A site that mixes charged side chains with glycine-rich loops poses a double chemical problem: its charges need partners once water is displaced, while its glycines offer little but backbone to hold. The target here, a C-type cytochrome from an unclassified Paenibacillus (possibly one domain of it), presented such a surface to an antibody Fv. Nothing was measured in a lab: the structures were predicted, and each edit was judged by a computed score for the interface.

Target sequence: MKAALKTASAALLLALLAGCGSGGERGATAIEGPEQAVKLYKQSCISCHGTDLKGRMGPDTDLHDVGARLSEPEIQRQIEQGGDSMPAFGERLTADEIRVLSSWLSGLGKSE

Starting design: VH: QVQLQQSGTELKKPGASVKISCKATGYTITDYFMEWIKQRPGHGLEWIGEIYAEFDITNYNENFKGKATFTANTSSNTVYMQLSSLTSEDSAVYYCAREGEHGYFDYWGQGTLVTVSA VL: DIVMTQSQKFMSTSVGDRVSVTCKASQNISSYLAWYQEKPGQSPKTLIYSASKRFSGVPDRFTGSASGTDFTLTITNVQSEDLAEYFCQQGYSFTLTFGGGTKLEIK

Folding the sequences together gives this model.
Amino acid sequence: MKAALKTASAALLLALLAGCGSGGERGATAIEGPEQAVKLYKQSCISCHGTDLKGRMGPDTDLHDVGARLSEPEIQRQIEQGGDSMPAFGERLTADEIRVLSSWLSGLGKSE
Amino acid sequence: QVQLQQSGTELKKPGASVKISCKATGYTITDYFMEWIKQRPGHGLEWIGEIYAEFDITNYNENFKGKATFTANTSSNTVYMQLSSLTSEDSAVYYCAREGEHGYFDYWGQGTLVTVSA
Amino acid sequence: DIVMTQSQKFMSTSVGDRVSVTCKASQNISSYLAWYQEKPGQSPKTLIYSASKRFSGVPDRFTGSASGTDFTLTITNVQSEDLAEYFCQQGYSFTLTFGGGTKLEIK
């Protein structure tokens, strides 16, 4: 079981690389994304990947920049088939639900 | 500011149940996992488990499956832990705590003493 | 489960001293280690998370460091209000676990 993150009312603007977070321990932010994708994430993924997308079971569960590391089809396959410690979701979620998740996740960590 | 306010001391007999509350102020409980921790004198701290209140997602330490049950009331911003079939080994201080980054607990409740005696 | 070992149960020090509380993990936990302070009659308070990051409001005299699976909480310029029990906790695995605690006393 892993943990991370908090919100701040003083949430900073989108990522300039130069920023330090400030305002204490309010680094956690509400998950931003399409409503359906975020709901599916909270229902199926949040126990391992966290309320901040930074992972709860070591670095391999960190998704905050997954779109910079994996293509959308690669993310889709990972969700469908699972991995060493990640369960397969191909029979738990519909193909459309997996596509909604993979489309959203593939955008994380990418520059405009 | 974040504050976790727990219910008061409980005196119980073996075999009874107890339900401890943890009311959060300063944030919404659906945004974070809430953790539960047991502290017996001389035995340190033991993680019981957690709840993500938006969808009642619960995760339990294997040692506490069947002993502890978590629930939440989002309209009152409160989580609960019920301990069943109490024995003297359940006598402890119980904390709720909010999960922070990388598995740490950022804010802690004041603790609830449960005493189980015949 | 990951075992967190704090080999010193008690440590004595004096105001103004430097003291180090140690914690060893039974396996690699990356930087996923936290330190808590529990003063008599009070609930735990968070000092350090992610091995070395100070929680909001924690004085600079508290620092955390790591070498492999060995983690250290260092308190410089010890103050009388630092009399407490200090616990480490790993956040790496599903089941979160704590060290046994180190009680710091002032002579």

Numbering is sequential along each chain, and binder residues are marked HC for the heavy chain or LC for the light chain.

In the starting model, HC E35, E50 and E99 surrounded target R56 with salt bridges. CDR-H2 lay against the helical stretch from target K39 to S47, and the light chain rested on target G58 and P59.

The first variant was HC D31N, at a CDR-H1 aspartate that only grazed target T51. Predicted affinity was essentially unchanged, and the starting design was retained. The pose shifted, but asparagine made the same glancing contact, suggesting that the charge mattered little at this edge.

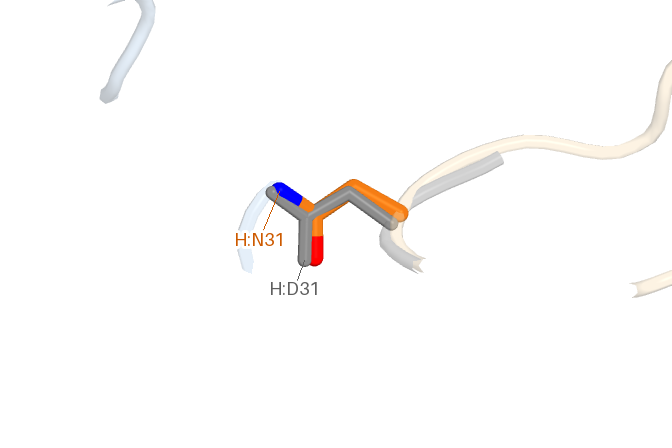
HC D31N is shown with the old side chain in gray and the new one in orange, with no target residue (blue in the close-ups) near enough to be drawn. In every panel, a dashed line is a polar contact in that particular model; a bond that most other predictions lack is treated as absent in the text.

HC Y52H and HC E54K were tried together in CDR-H2. The tyrosine had packed against target K42, I46 and T51, and the glutamate had formed a salt bridge with that same lysine. Predicted affinity fell sharply, and the model could not place the binder with confidence. Putting a positive charge beside target K42 while shrinking the neighboring ring was plausibly costly, though the two effects could not be separated.

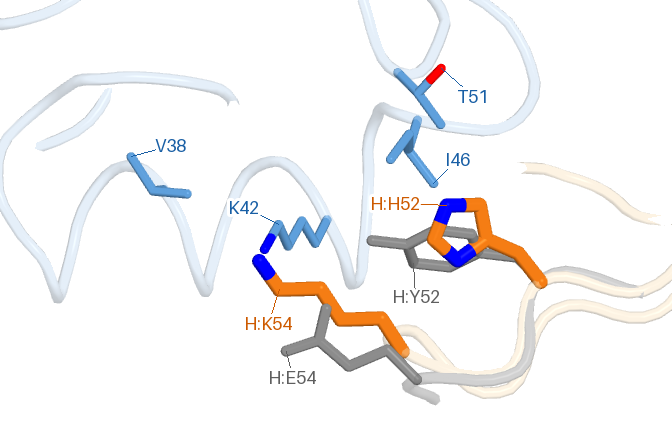
HC Y52H and E54K are laid onto the earlier design's pose, beside target V38, K42, I46 and T51.

HC G103N added a side chain in CDR-H3, where glycine had made no lasting contact with the target. This variant was superior by the score and became the best design so far. Asparagine packed against target R56 and hydrogen-bonded to both its side chain and its backbone. In the shifted pose, HC E101 also gained packing and a salt bridge with target K54. An amide can both donate and accept hydrogen bonds, which probably let it secure an arginine already ringed by acids.

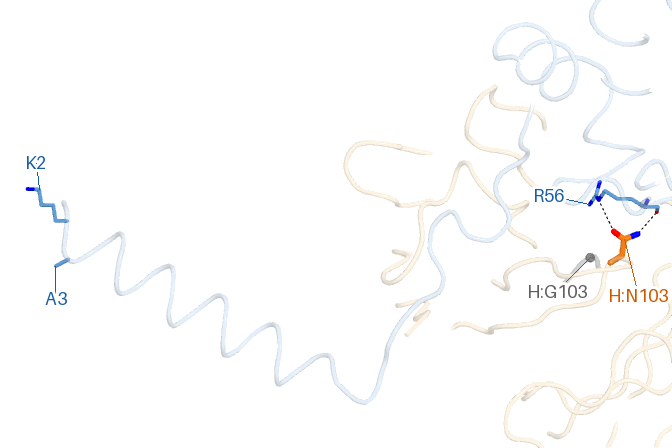
HC G103N is shown with target R56, K2 and A3.

LC Y32H altered a CDR-L1 tyrosine that lay against target G58 and P59 and hydrogen-bonded to the glycine's backbone. The edit was expected to hurt and was dropped. Histidine merely brushed target G58, and the pose moved, separating HC E101 from target K54. The smaller ring apparently gave up the tyrosine's contacts without supplying replacements.

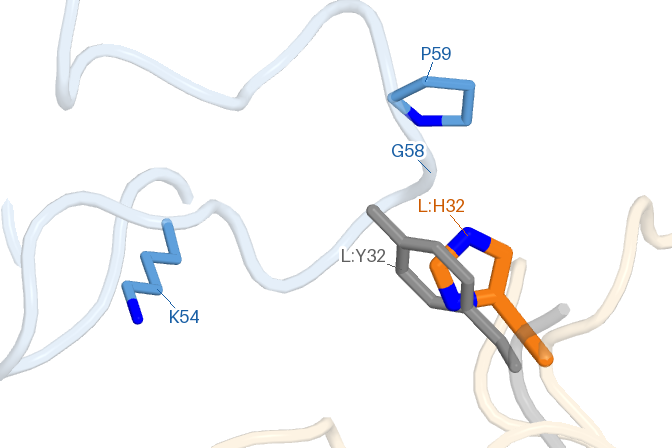
LC Y32H is shown with target K54, G58 and P59.

LC Y32Q put glutamine in place of that same tyrosine over target G58 and P59. Predicted affinity rose, and the edit was carried forward alongside HC G103N. Glutamine hydrogen-bonded to the backbone of both target R56 and G58, and as the pose adjusted, LC Y92 gained packing against target M57. The contacts between HC E101 and target K54 vanished here too, so their loss alone could hardly explain the histidine result. More likely, a flexible amide reached backbone groups that a short, rigid ring could not.

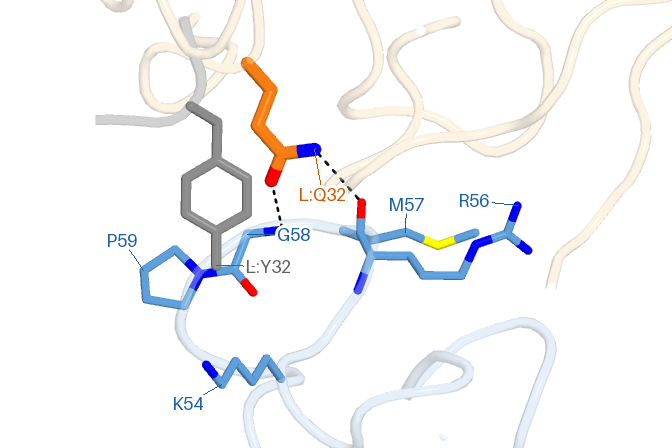
LC Y32Q is shown with the target stretch R56, M57, G58 and P59, and with target K54.

HC F55Y added a hydroxyl to the CDR-H2 phenylalanine that rested on target K39, K42 and Q43. The score hardly moved, and phenylalanine stayed. Despite a shift in pose, tyrosine covered the same residues. Lysine and glutamine offer methylene groups for a ring to lie on, and the hydroxyl seemed to add nothing.

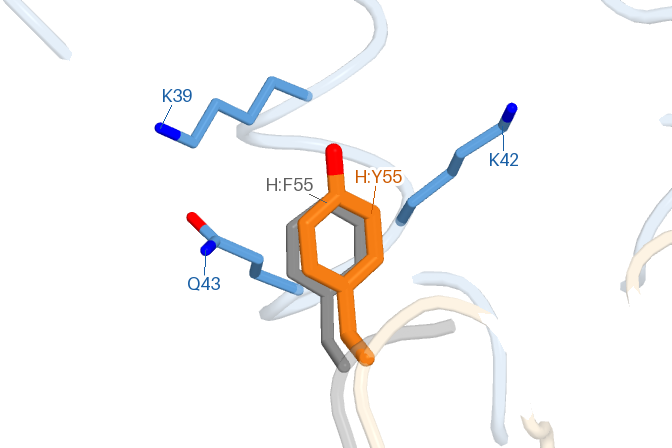
HC F55Y is shown against target K39, K42 and Q43.

The next variant combined HC D31Q with HC Y52L. The aspartate had lightly touched target A28 and T51, while the tyrosine had spanned target K42, I46 and T51. It was expected to be a weaker binder than the best design so far. Glutamine only skimmed target T51, and leucine kept I46 and T51 but lost K42. LC Q32 gained packing on target M57 in the altered pose. Leucine's shorter reach was a reasonable suspect, although neither edit was tested alone.

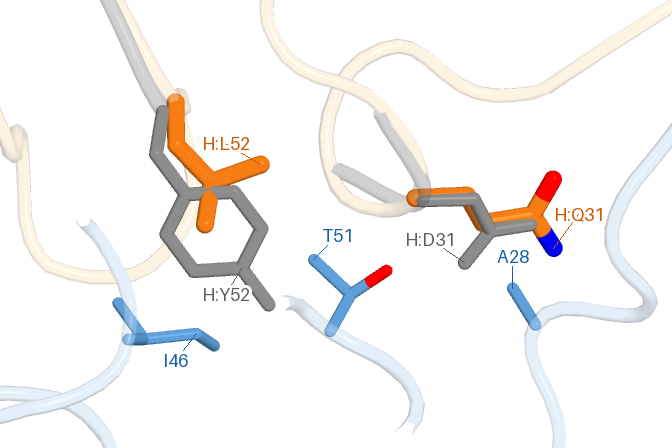
HC Y52L and D31Q are shown near target A28, I46 and T51, with the old binder laid onto the new pose.

HC H102G removed a CDR-H3 side chain that made only faint contact with target K54, G55 and R56. Predicted affinity was lower, so histidine was kept. Glycine just grazed target D52, and the pose changed. HC E101 regained its salt bridge with target K54, but LC Q32 lost its bond to the target R56 backbone and LC Y92 left target M57. Glycine may have loosened the loop, disturbing contacts well beyond its own position.

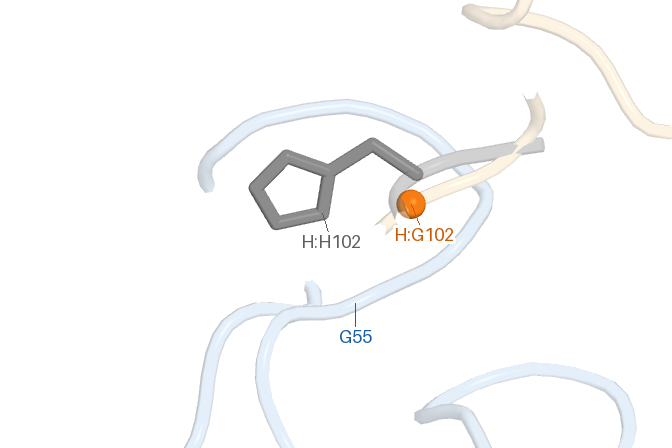
HC H102G is shown near target G55, with the old binder laid onto the new pose.

HC Y52W enlarged the ring that sat on target K42, I46 and T51. It proved inferior by the score. Tryptophan held target I46 and T51 but, like leucine, missed K42. HC F33 also lost its packing on target T51, while HC H102 gained a hydrogen bond to target D52. Tyrosine seemed to have the shape needed to span this patch without crowding its neighbor.

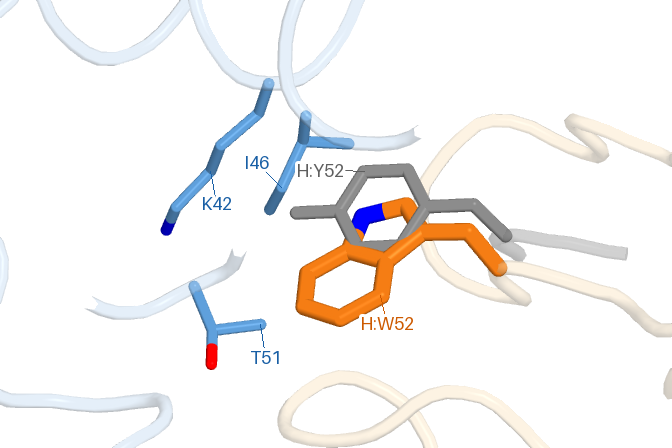
HC Y52W is shown with target K42, I46 and T51.

With HC F55W, tryptophan replaced the phenylalanine lying on target K39, K42 and Q43. Predicted affinity fell, and the edit was discarded. The pose shifted, yet the new ring packed against the same residues, so the contacts did not explain the decline.

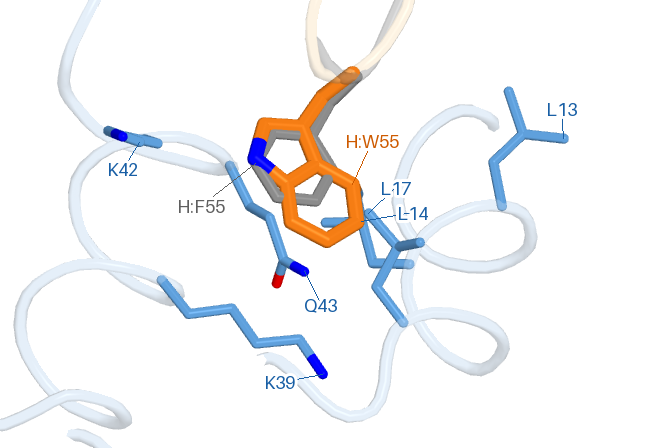
HC F55W is shown with target K39, K42 and Q43 and nearby L13, L14 and L17, with the old binder laid onto the new pose.

HC I57V and HC H102R came as a pair. The CDR-H2 isoleucine had been in marginal contact with target K42, Q43 and S47, as had the histidine with target K54, G55 and R56. The result was expected to be a stronger binder, and both edits joined the best design so far. Each new side chain touched the same residues just as lightly. The gains lay elsewhere: HC Y32 packed on target R26, the HC G100 backbone hydrogen-bonded to that arginine, and HC Y104 bonded to the backbone of target G24. The benefit was probably indirect, through better seating against this second target loop, and could not be assigned to either edit.

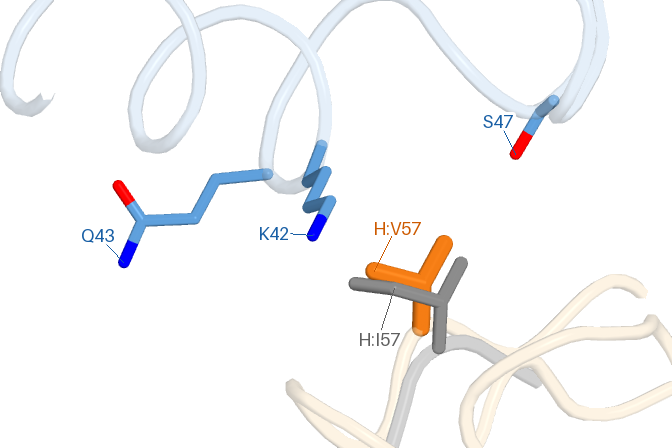
HC I57V is shown beside target K42, Q43 and S47.

Another variant paired LC Y49S with LC G91D. The framework tyrosine had packed on target G23 and G24 and hydrogen-bonded to their backbone, whereas the CDR-L3 glycine had scarcely reached target R56. Predicted affinity was far lower. Serine made no stable contact, and aspartate formed no salt bridge with the arginine. The pose moved, and the newly gained heavy-chain contacts with target G24 and R26 disappeared. Losing a broad ring against the glycines may have released that loop, but an unpaired acid could also have contributed.

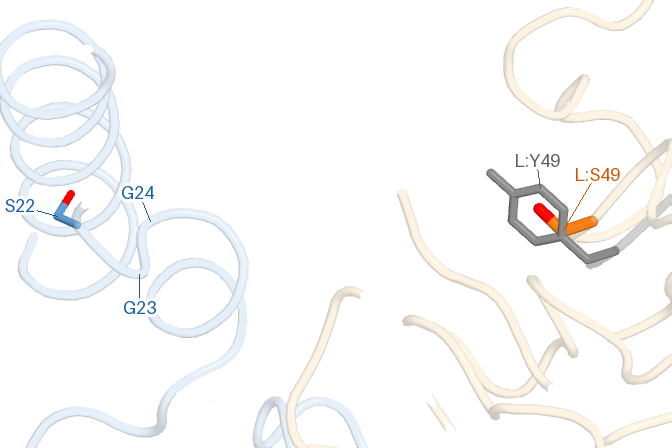
LC Y49S is shown with target S22, G23 and G24.

HC R102Y and HC N103I changed adjacent CDR-H3 positions. The arginine had brushed target K54, G55 and R56, and the asparagine had held R56 by its side chain and backbone. This pair was expected to hurt badly. Tyrosine only grazed target K54, while isoleucine packed on target R56 without hydrogen bonds. In the shifted pose, LC Q32 lost its bond to that arginine's backbone, HC G100 its bond to target R26, and HC E54 its packing on target K42. Replacing an amide with a hydrocarbon likely broke up the polar network, though the tyrosine's share remained unknown.

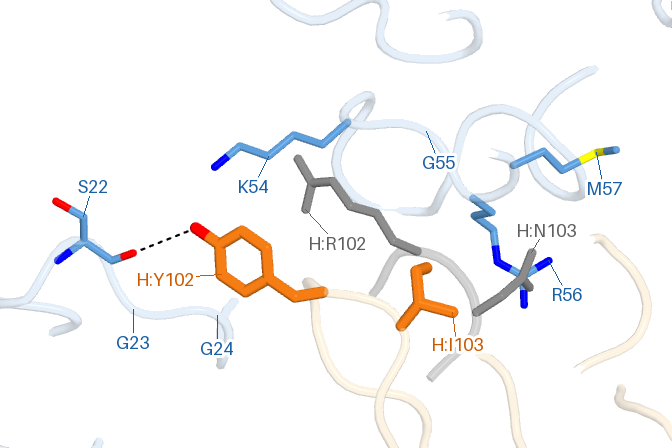
HC N103I and R102Y are shown with target K54, G55, R56 and M57, and with target S22, G23 and G24.

HC E101G removed a glutamate that by then sat close to the like-charged target D52. Predicted affinity held about level, and the edit was not adopted. Glycine made no persistent contact. LC Q32 gained packing on target M57, but HC Y104, LC Y49 and LC F55 each lost a contact with target G24. Any relief from repulsion may have been offset by those losses.

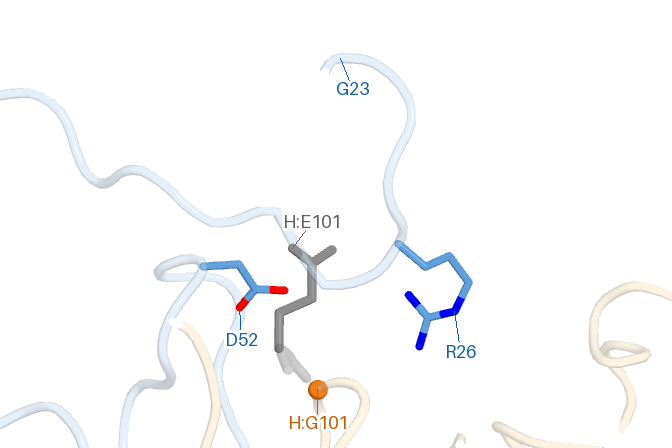
HC E101G is shown with target D52, G23 and R26.

HC E101D instead shortened the acid next to target D52. It too scored about the same, so glutamate remained. The like charges stayed close, while a shift in pose cost HC G100 its bond to target R26 and LC F55 its packing on target G24. Neither the length nor the charge of this side chain appeared decisive.

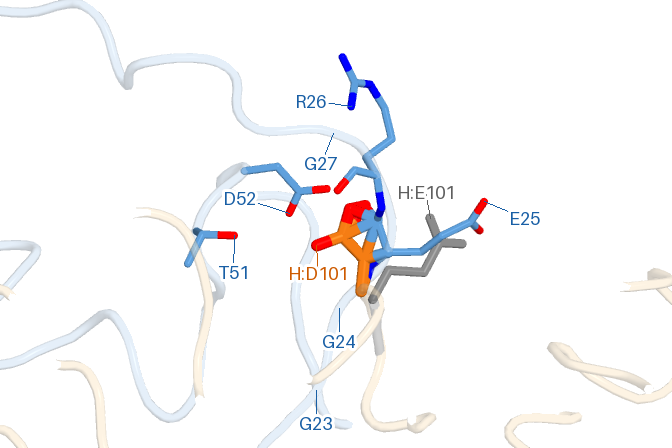
HC E101D is shown with target T51, D52 and the loop from G23 to G27, with the old binder laid onto the new pose.

The best design overall carried HC I57V, HC H102R, HC G103N and LC Y32Q. Its predicted affinity was far higher than that of the starting design, and its interface was modelled with confidence.

Final design: VH: QVQLQQSGTELKKPGASVKISCKATGYTITDYFMEWIKQRPGHGLEWIGEIYAEFDVTNYNENFKGKATFTANTSSNTVYMQLSSLTSEDSAVYYCAREGERNYFDYWGQGTLVTVSA VL: DIVMTQSQKFMSTSVGDRVSVTCKASQNISSQLAWYQEKPGQSPKTLIYSASKRFSGVPDRFTGSASGTDFTLTITNVQSEDLAEYFCQQGYSFTLTFGGGTKLEIK

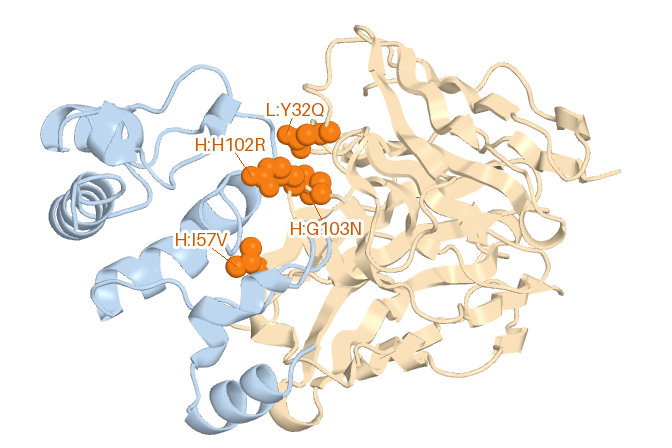
The final complex is shown with the target in pale blue, the binder in pale orange and the side chains that differ from the start as orange spheres.

Taken together, the predictions favored a polar enclosure around target R56. The acids HC E35, E50 and E99, never varied, paired with its charge, while asparagine at HC 103 and glutamine at LC 32 bonded to the loop's exposed backbone. These amides were the only edits shown to help on their own.

Beside the helix, the predictions favored tyrosine at HC 52 and phenylalanine or tyrosine at HC 55, with HC F33 packing nearby and HC E54 facing target K42. The loop from target G23 to R26 was held by the tyrosines LC Y49, HC Y32 and HC Y104, and the best design had valine at HC 57 together with arginine at HC 102. HC 31 and 101 tolerated the single edits tried.

The edits to avoid, by the score, were tryptophan at HC 52 or 55, histidine at LC 32 and glycine at HC 102. The steepest predicted losses came from pairs that put a lysine beside target K42, stripped the ring from LC 49 or made HC 103 nonpolar, each in company with a second edit.